Substitutions in a nanobody against a protein annotated as angiotensin-converting enzyme 2

The target, annotated as angiotensin-converting enzyme 2 from Epidendroideae and possibly just one domain of it, had this sequence: MSESPASYIRMVQHLIEKCLLHRMNKEECIDALNKHANIKPVITSTVWGELEKENGEFFEAYERERQNQTTEAKAAEKVIEEPARNED

The binder, a nanobody numbered here sequentially along its chain, began as: QLQLVETGGGLVKPGGSLRLSCVVSGFPFSLLVLAWVRQAPGKELEWVSSIIISNGKTYYEDSVKGRFTISTDNAKNTLYLQMSSLKPEDTAVYYCARVMLFSGDLDYWGQGTQVTVSS

Backbone model:
Amino acid sequence: MSESPASYIRMVQHLIEKCLLHRMNKEECIDALNKHANIKPVITSTVWGELEKENGEFFEAYERERQNQTTEAKAAEKVIEEPARNED
Amino acid sequence: QLQLVETGGGLVKPGGSLRLSCVVSGFPFSLLVLAWVRQAPGKELEWVSSIIISNGKTYYEDSVKGRFTISTDNAKNTLYLQMSSLKPEDTAVYYCARVMLFSGDLDYWGQGTQVTVSS
């Protein structure tokens, strides 16, 4: 329960961006925000969709980079490059 | 774990030049929007310059236009601030920081590097 809908949306956008820093896709972000911030999946999904609409080039580049990183990690030993994160 | 580390600060005379560096790790450099921000003694934080790394667009505070140049070396994951025609008023701790894509807020910061412009 936020003091305004706009303030609540900005909070969700902020949390989505934190998920992006952890290289999460949409489904991972929805799950993380539901589990750790009590944000209903429909809200996260809606906000994610609006962000994609407004930031299409970024999200395309982000997904390409996420796929590259995943492929490189599988092909190479991944133990060293990423200290354990709190993968909530 | 995005990390930002500034280097290159120091003492320089008025009219001199200095190049600050910010090495970035923990997130793909090309997806970032980065800024230089400074804080003079007893003053509030002041935005200096920003760059959208993916397309190379740059932005400057009016007081530094024509004297400061923001740039990157993407192969080295490094952001630069080339400062020229330095004035005593440029004396500050300079930080590099990540600009949030959707809000424009600064959420990750380096430790800062001191620039002192003095005779």
């Amino acid at each position: 329960m936020s003091e305004s809908p706009a303030s609540y949306i900005r909070m969700v956008q902020h949390l989505i961006e934190k998920c992006l820093l952890h290289r999460m896709n949409k489904e991972e972000c929805i799950d993380a925000l539901n589990k750790h911030a009590n944000i209903k999946p429909v809200i996260t999904s809606t906000v994610w969709g609006e962000l994609e609409k407004e930031n299409g080039e970024f999200f395309e580049a982000y997904e390409r980079e996420r796929q590259n990183q995943t492929t490189e990690a599988k092909a190479a030993e991944k133990v060293i490059e990423e200290p354990a994160r709190n993968e909530d | 774990q995005l990390q930002l580390v500034e280097t290159g600060g120091g003492l320089v005379k008025p009219g001199g030049s200095l190049r600050l560096s910010c090495v970035v790790s923990g997130f793909p450099f090309s997806l970032l929007v980065l800024a230089w921000v400074r804080q003079a003694p007893g003053k509030e934080l002041e935005w200096v310059s920003s760059i959208i790394i993916s397309n190379g667009k740059t932005y400057y505070e009016d007081s530094v236009k024509g004297r400061f140049t923001i740039s990157t070396d993407n192969a080295k994951n490094t952001l630069y601030l080339q400062m020229s025609s330095l004035k005593p008023e440029d004396t500050a701790v300079y930080y590099c920081a990540r600009v949030m894509l959707f809000s424009g807020d600064l959420d990750y910061w380096g430790q800062g590097t001191q620039v002192t412009v003095s005779s």

The site was largely helical. The nanobody's CDR3 loop lay across the target's Glu17, which took backbone hydrogen bonds from binder Leu101 and Phe102 and formed a salt bridge with binder Arg98. Phe102 also reached the target's Leu20, Leu51, Asn55 and Phe59, while binder Asp107 paired with target Lys18. From CDR1, Phe27, Pro28 and Leu31 together covered the target's Leu21, Phe58, Ala61, Tyr62 and Glu65. All structures and changes in binding were computed, and none was measured.

The first step put isoleucine in place of the binder's Met100, in CDR3, and was predicted to weaken binding greatly. Methionine had rested against target His14 and Glu17, whereas the variant could not be placed reliably. A side chain branched near the backbone may have fitted poorly there.

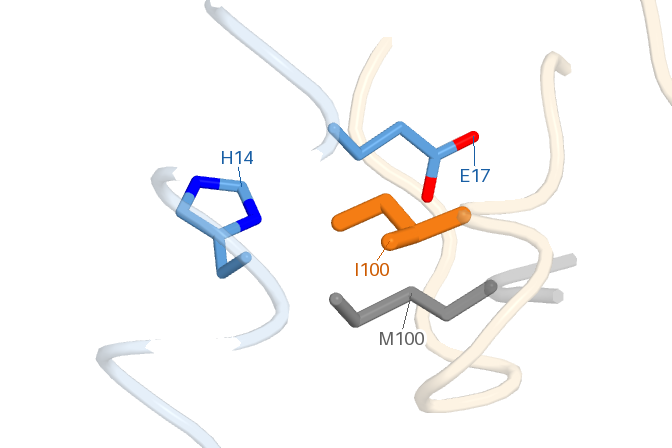
Isoleucine (orange) in place of Met100 (gray), with target His14 and Glu17 in blue. The close-ups each come from a single predicted structure, whose polar contacts are dashed; the discussion ignores those that don't recur across predictions.

Next came isoleucine in place of Leu101 and glutamate in place of Asp105, both in CDR3, a pair predicted to strengthen binding. Position 101 kept its backbone hydrogen bond and its packing against target Glu17 and Phe58, position 105 still had no lasting contact, and binder Leu31 lost target Phe58. These contacts did not explain the gain, and neither substitution could be credited alone. Both entered the current lead.

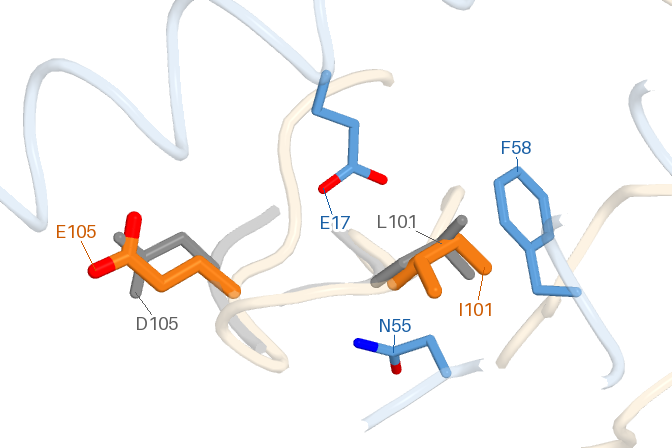
Isoleucine in place of Leu101 and glutamate in place of Asp105, with target Glu17, Asn55 and Phe58.

With arginine in place of Met100, predicted binding fell sharply. No dependable pose emerged, perhaps because a bulky, charged group could not reproduce methionine's packing on target His14 and Glu17.

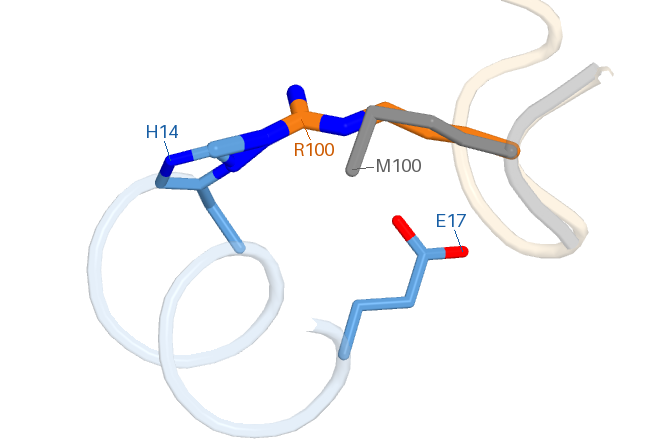
Arginine in place of Met100, beside target His14 and Glu17.

Tyrosine in place of Ile101 was predicted to weaken binding. Like isoleucine, it touched target Glu17 and Phe58 and kept the backbone hydrogen bond, so the contacts left the decline unexplained.

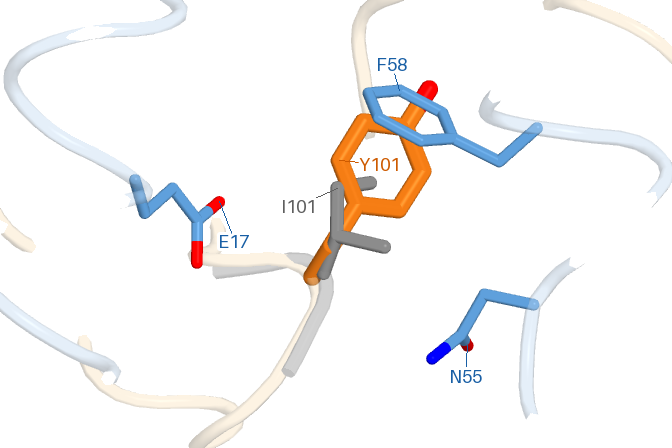
Tyrosine in place of Ile101, with target Glu17, Asn55 and Phe58.

The following step combined tyrosine in place of Phe27 with glutamate in place of Phe102, and predicted binding was far weaker. The old rings had lain against target Leu21 and the patch around target Leu51, respectively, and the variant had no convincing pose. Burying a charge in that mostly nonpolar patch was a plausible cause, though the tyrosine may have contributed.

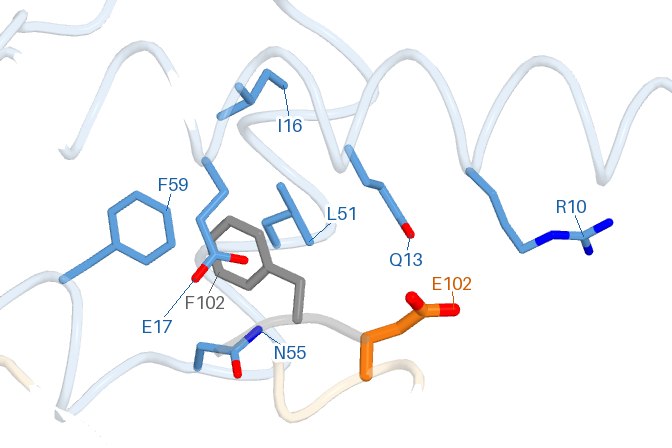
Glutamate in place of Phe102, laid onto the earlier design's pose, with target residues including Glu17, Leu51 and Phe59.

Threonine in place of Ser103, in CDR3, was predicted to strengthen binding greatly. Serine had held no persistent contact, but threonine packed against target Gln13 and His14. Binder Glu105 also gained a hydrogen bond to that histidine, and binder Leu31 and Phe102 picked up target Phe58, although Ile101 stopped packing against target Glu17. The added methyl group may have filled a gap and settled the loop. This became the current lead.

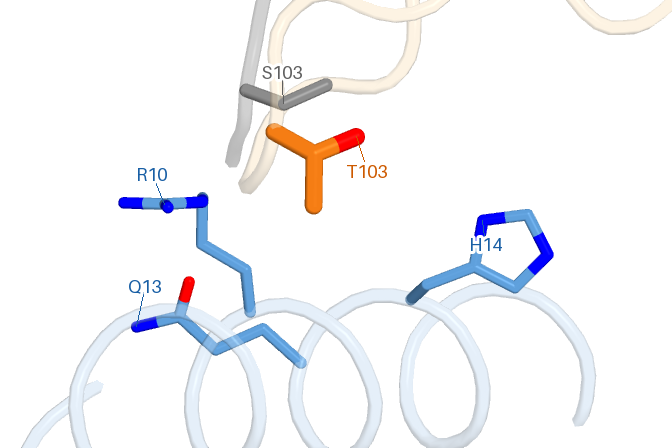
Threonine in place of Ser103, with target Arg10, Gln13 and His14.

Isoleucine in place of Glu105 lowered predicted binding. Glutamate's hydrogen bond to target His14 gave way to a glancing contact. A nonpolar side chain cannot make that bond, which probably accounted for the loss.

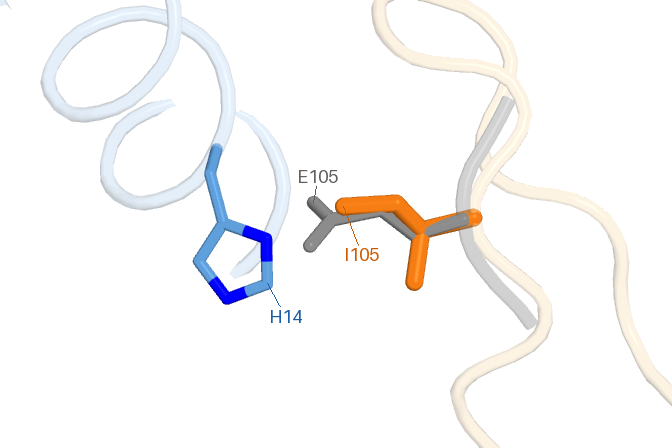
Isoleucine in place of Glu105, beside target His14.

Lysine in place of Ile101, together with serine in place of Thr103, was predicted to weaken binding severely. Lysine preserved the backbone bond to target Glu17 and the contact with target Phe58, but serine gave up target Gln13 and His14 and only grazed Glu17. Undoing the earlier threonine substitution probably mattered, though lysine's share was unknown.

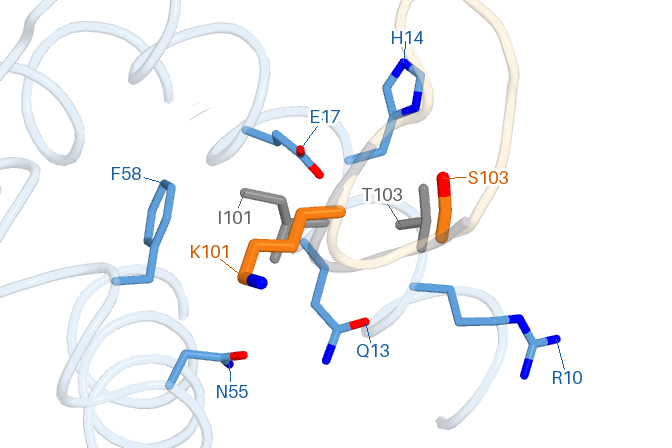
Lysine in place of Ile101 and serine in place of Thr103, with target residues including Gln13, His14, Glu17 and Phe58.

In CDR1, lysine in place of Phe27 brought a large predicted loss of binding. The ring had rested on target Leu21, and the variant found no reliable pose, suggesting that this nonpolar contact was a poor home for a charge.

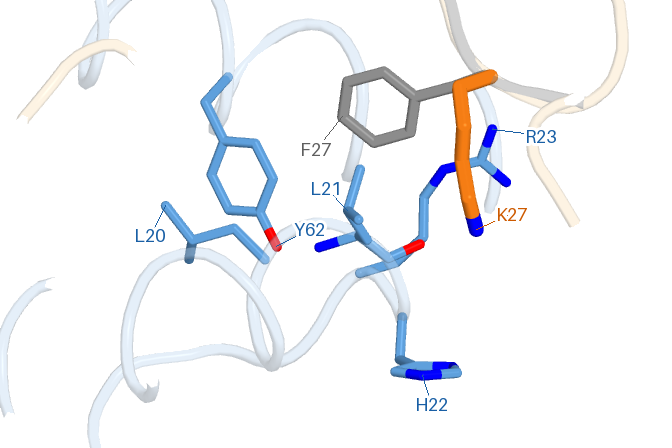
Lysine in place of Phe27, laid onto the earlier design's pose, with target residues including Leu21, Arg23 and Tyr62.

Arginine in place of Glu105 and lysine in place of Tyr108, both in CDR3, were together predicted to weaken binding greatly. The old residues had supplied a hydrogen bond to target His14 and packing against target Leu21. The variant's placement was uncertain, and either new positive charge could have been responsible.

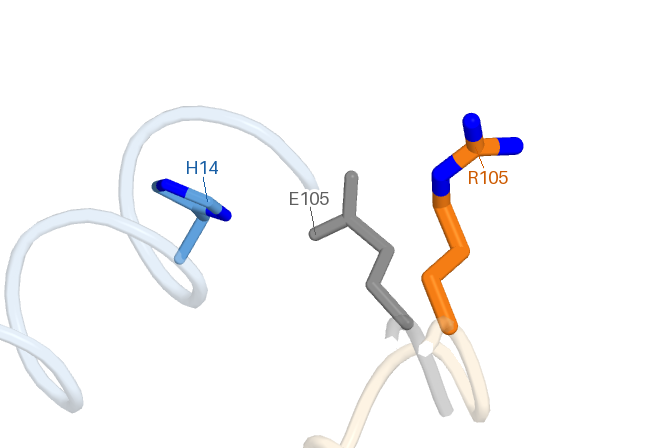
Arginine in place of Glu105, laid onto the earlier design's pose, beside target His14.

Glycine in place of Met100 made predicted binding much weaker. In the current lead, methionine spanned target His14, Glu17 and Lys18, while glycine merely brushed Glu17. Binder Phe27 gained target Tyr62, but binder Leu31 and Phe102 lost target Phe58, and Thr103 lost target His14. Methionine thus seemed to support contacts beyond its own.

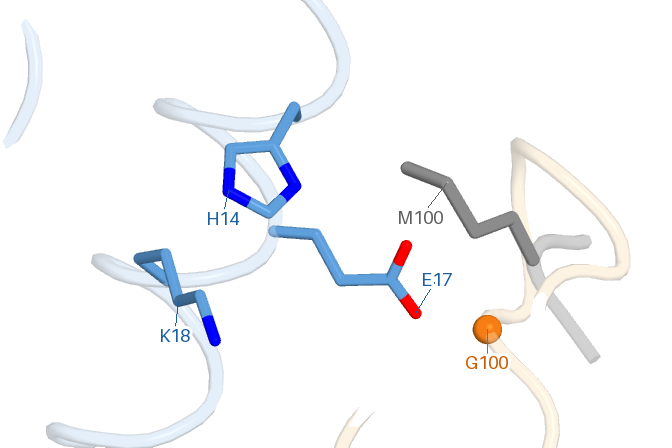
Glycine in place of Met100, with target His14, Glu17 and Lys18.

Lysine in place of Met100 was also predicted to weaken binding sharply, and it yielded no trustworthy pose. Lysine is long and unbranched like methionine, so length alone appeared insufficient, and its charge may have been unwelcome near target Lys18.

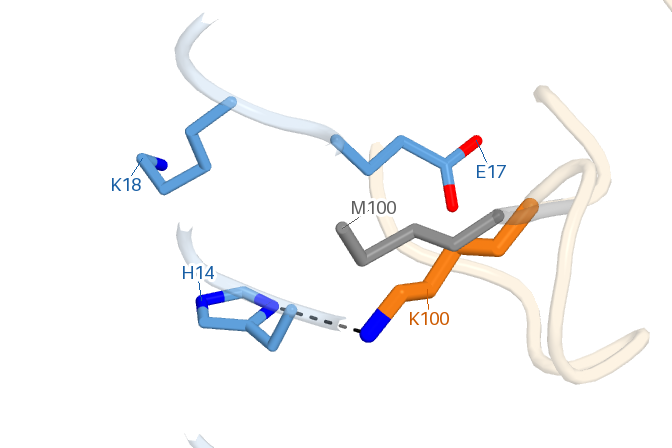
Lysine in place of Met100, with target His14, Glu17 and Lys18.

With tryptophan in place of Ile101, predicted binding declined. The large ring kept target Phe58 and added packing against target Glu17, Leu20 and Leu21, with the backbone bond intact. However, binder Thr103 and Glu105 both lost target His14, and binder Leu31 lost target Phe58. Making room for the ring may have cost more than its contacts returned.

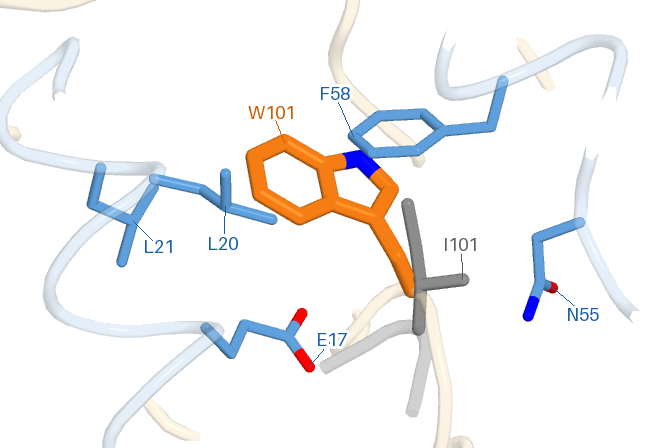
Tryptophan in place of Ile101, with target Glu17, Leu20, Leu21, Asn55 and Phe58.

Methionine in place of Phe102 was predicted to weaken binding greatly. Phenylalanine had nestled among target Glu17, Leu20, Leu51, Asn55, Phe58 and Phe59, whereas the variant could not be positioned with confidence. Nonpolar character was apparently not enough without the broad, rigid ring.

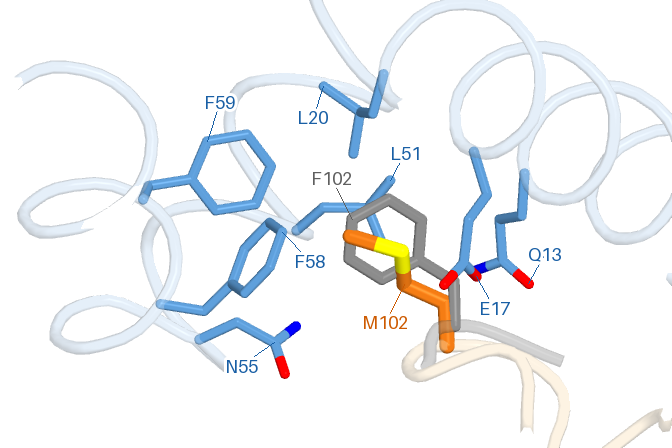
Methionine in place of Phe102, with target residues including Leu20, Leu51, Phe58 and Phe59.

Alanine in place of Met100 weakened predicted binding, though less drastically than the earlier replacements there. Methionine's packing shrank to a faint touch on target Glu17. Binder Leu31 lost target Phe58 and Glu105 lost its bond to target His14, while binder Phe27 and Ile101 gained target Tyr62 and Glu17, respectively. A methyl group was probably easy to accommodate but too short to fill the space.

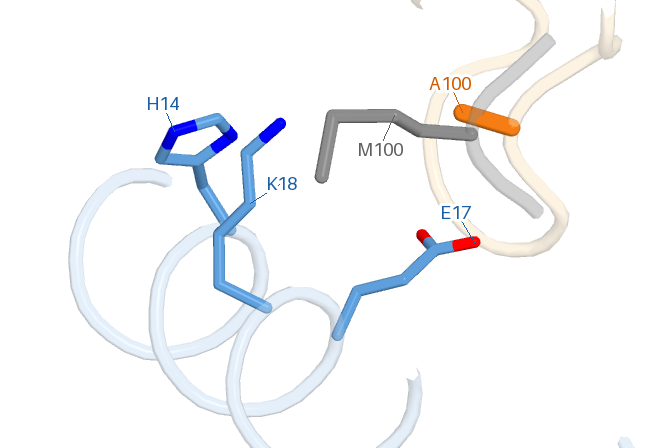
Alanine in place of Met100, with target His14, Glu17 and Lys18.

Glycine in place of Val33, in CDR1, was predicted to strengthen binding. Neither residue made a sustained contact with the target, so the contacts offered no explanation, although an indirect effect on loop shape was possible. The glycine joined the current lead.

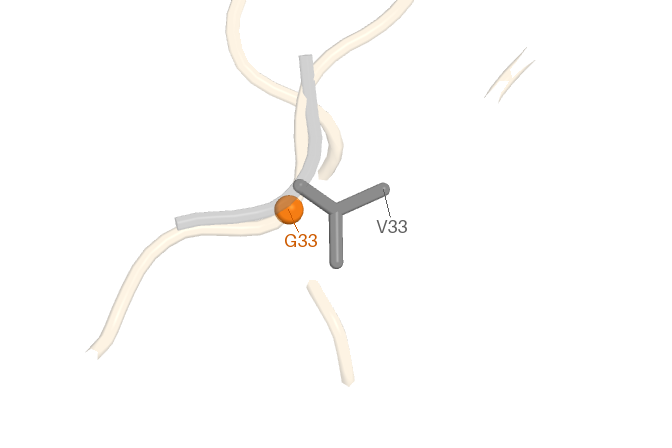
Glycine in place of Val33, with no target residue near enough to draw.

Arginine in place of Ser30, in CDR1, came with glycine in place of Met100, and predicted binding dropped steeply. Position 30 lost its slight touch on target Glu65, and position 100 again traded its packing for a graze of target Glu17. Glycine alone had done similar harm earlier, making it the likelier cause.

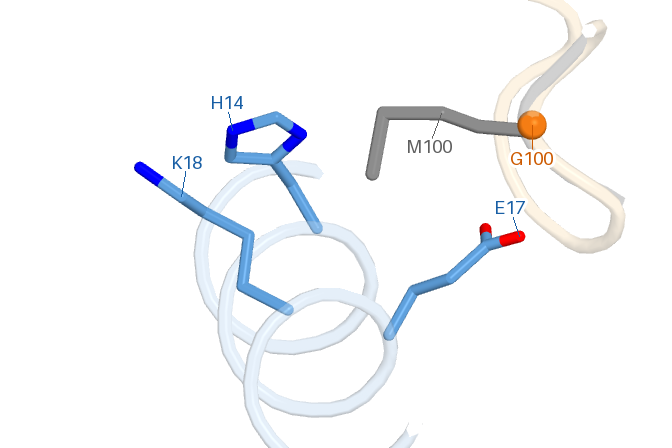
Glycine in place of Met100, beside target His14, Glu17 and Lys18.

The best design overall carried Gly33, Ile101, Thr103 and Glu105. Its interface was modelled with confidence, and it was predicted to bind far more strongly than the starting nanobody.

Its sequence was: QLQLVETGGGLVKPGGSLRLSCVVSGFPFSLLGLAWVRQAPGKELEWVSSIIISNGKTYYEDSVKGRFTISTDNAKNTLYLQMSSLKPEDTAVYYCARVMIFTGELDYWGQGTQVTVSS

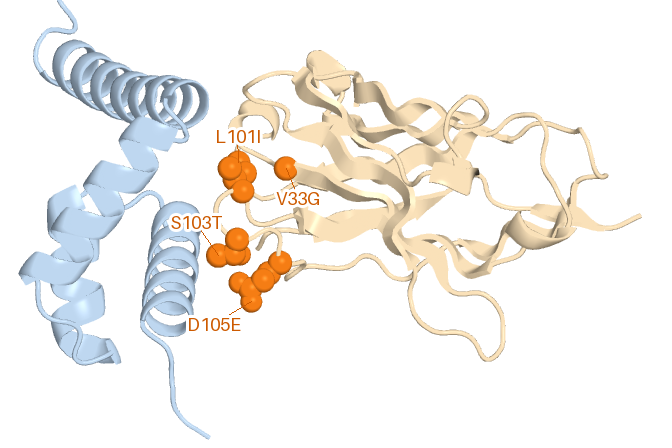
The final complex, with the target pale blue, the binder pale orange and the side chains changed from the start as orange spheres.

Taken together, the predictions favored a CDR3 that gripped target Glu17 through the backbone at positions 101 and 102, with flexible, uncharged methionine at 100 and phenylalanine at 102 filling the nonpolar patch. Beside target His14, they favored threonine at 103, the largest single gain, and a hydrogen-bonding glutamate at 105. Isoleucine suited 101 better than large aromatics did, phenylalanine suited binder position 27 against target Leu21, and glycine helped at binder position 33 for reasons unseen. The salt bridges from binder Arg98 and Asp107 to target Glu17 and Lys18 remained in the final design but were never tested.

The predictions argued against shortening, branching or charging position 100, giving up the ring at 102, and putting charges where the binder's aromatic residues met nonpolar surface. They also disfavored extra bulk that won local contacts while its neighbors lost theirs.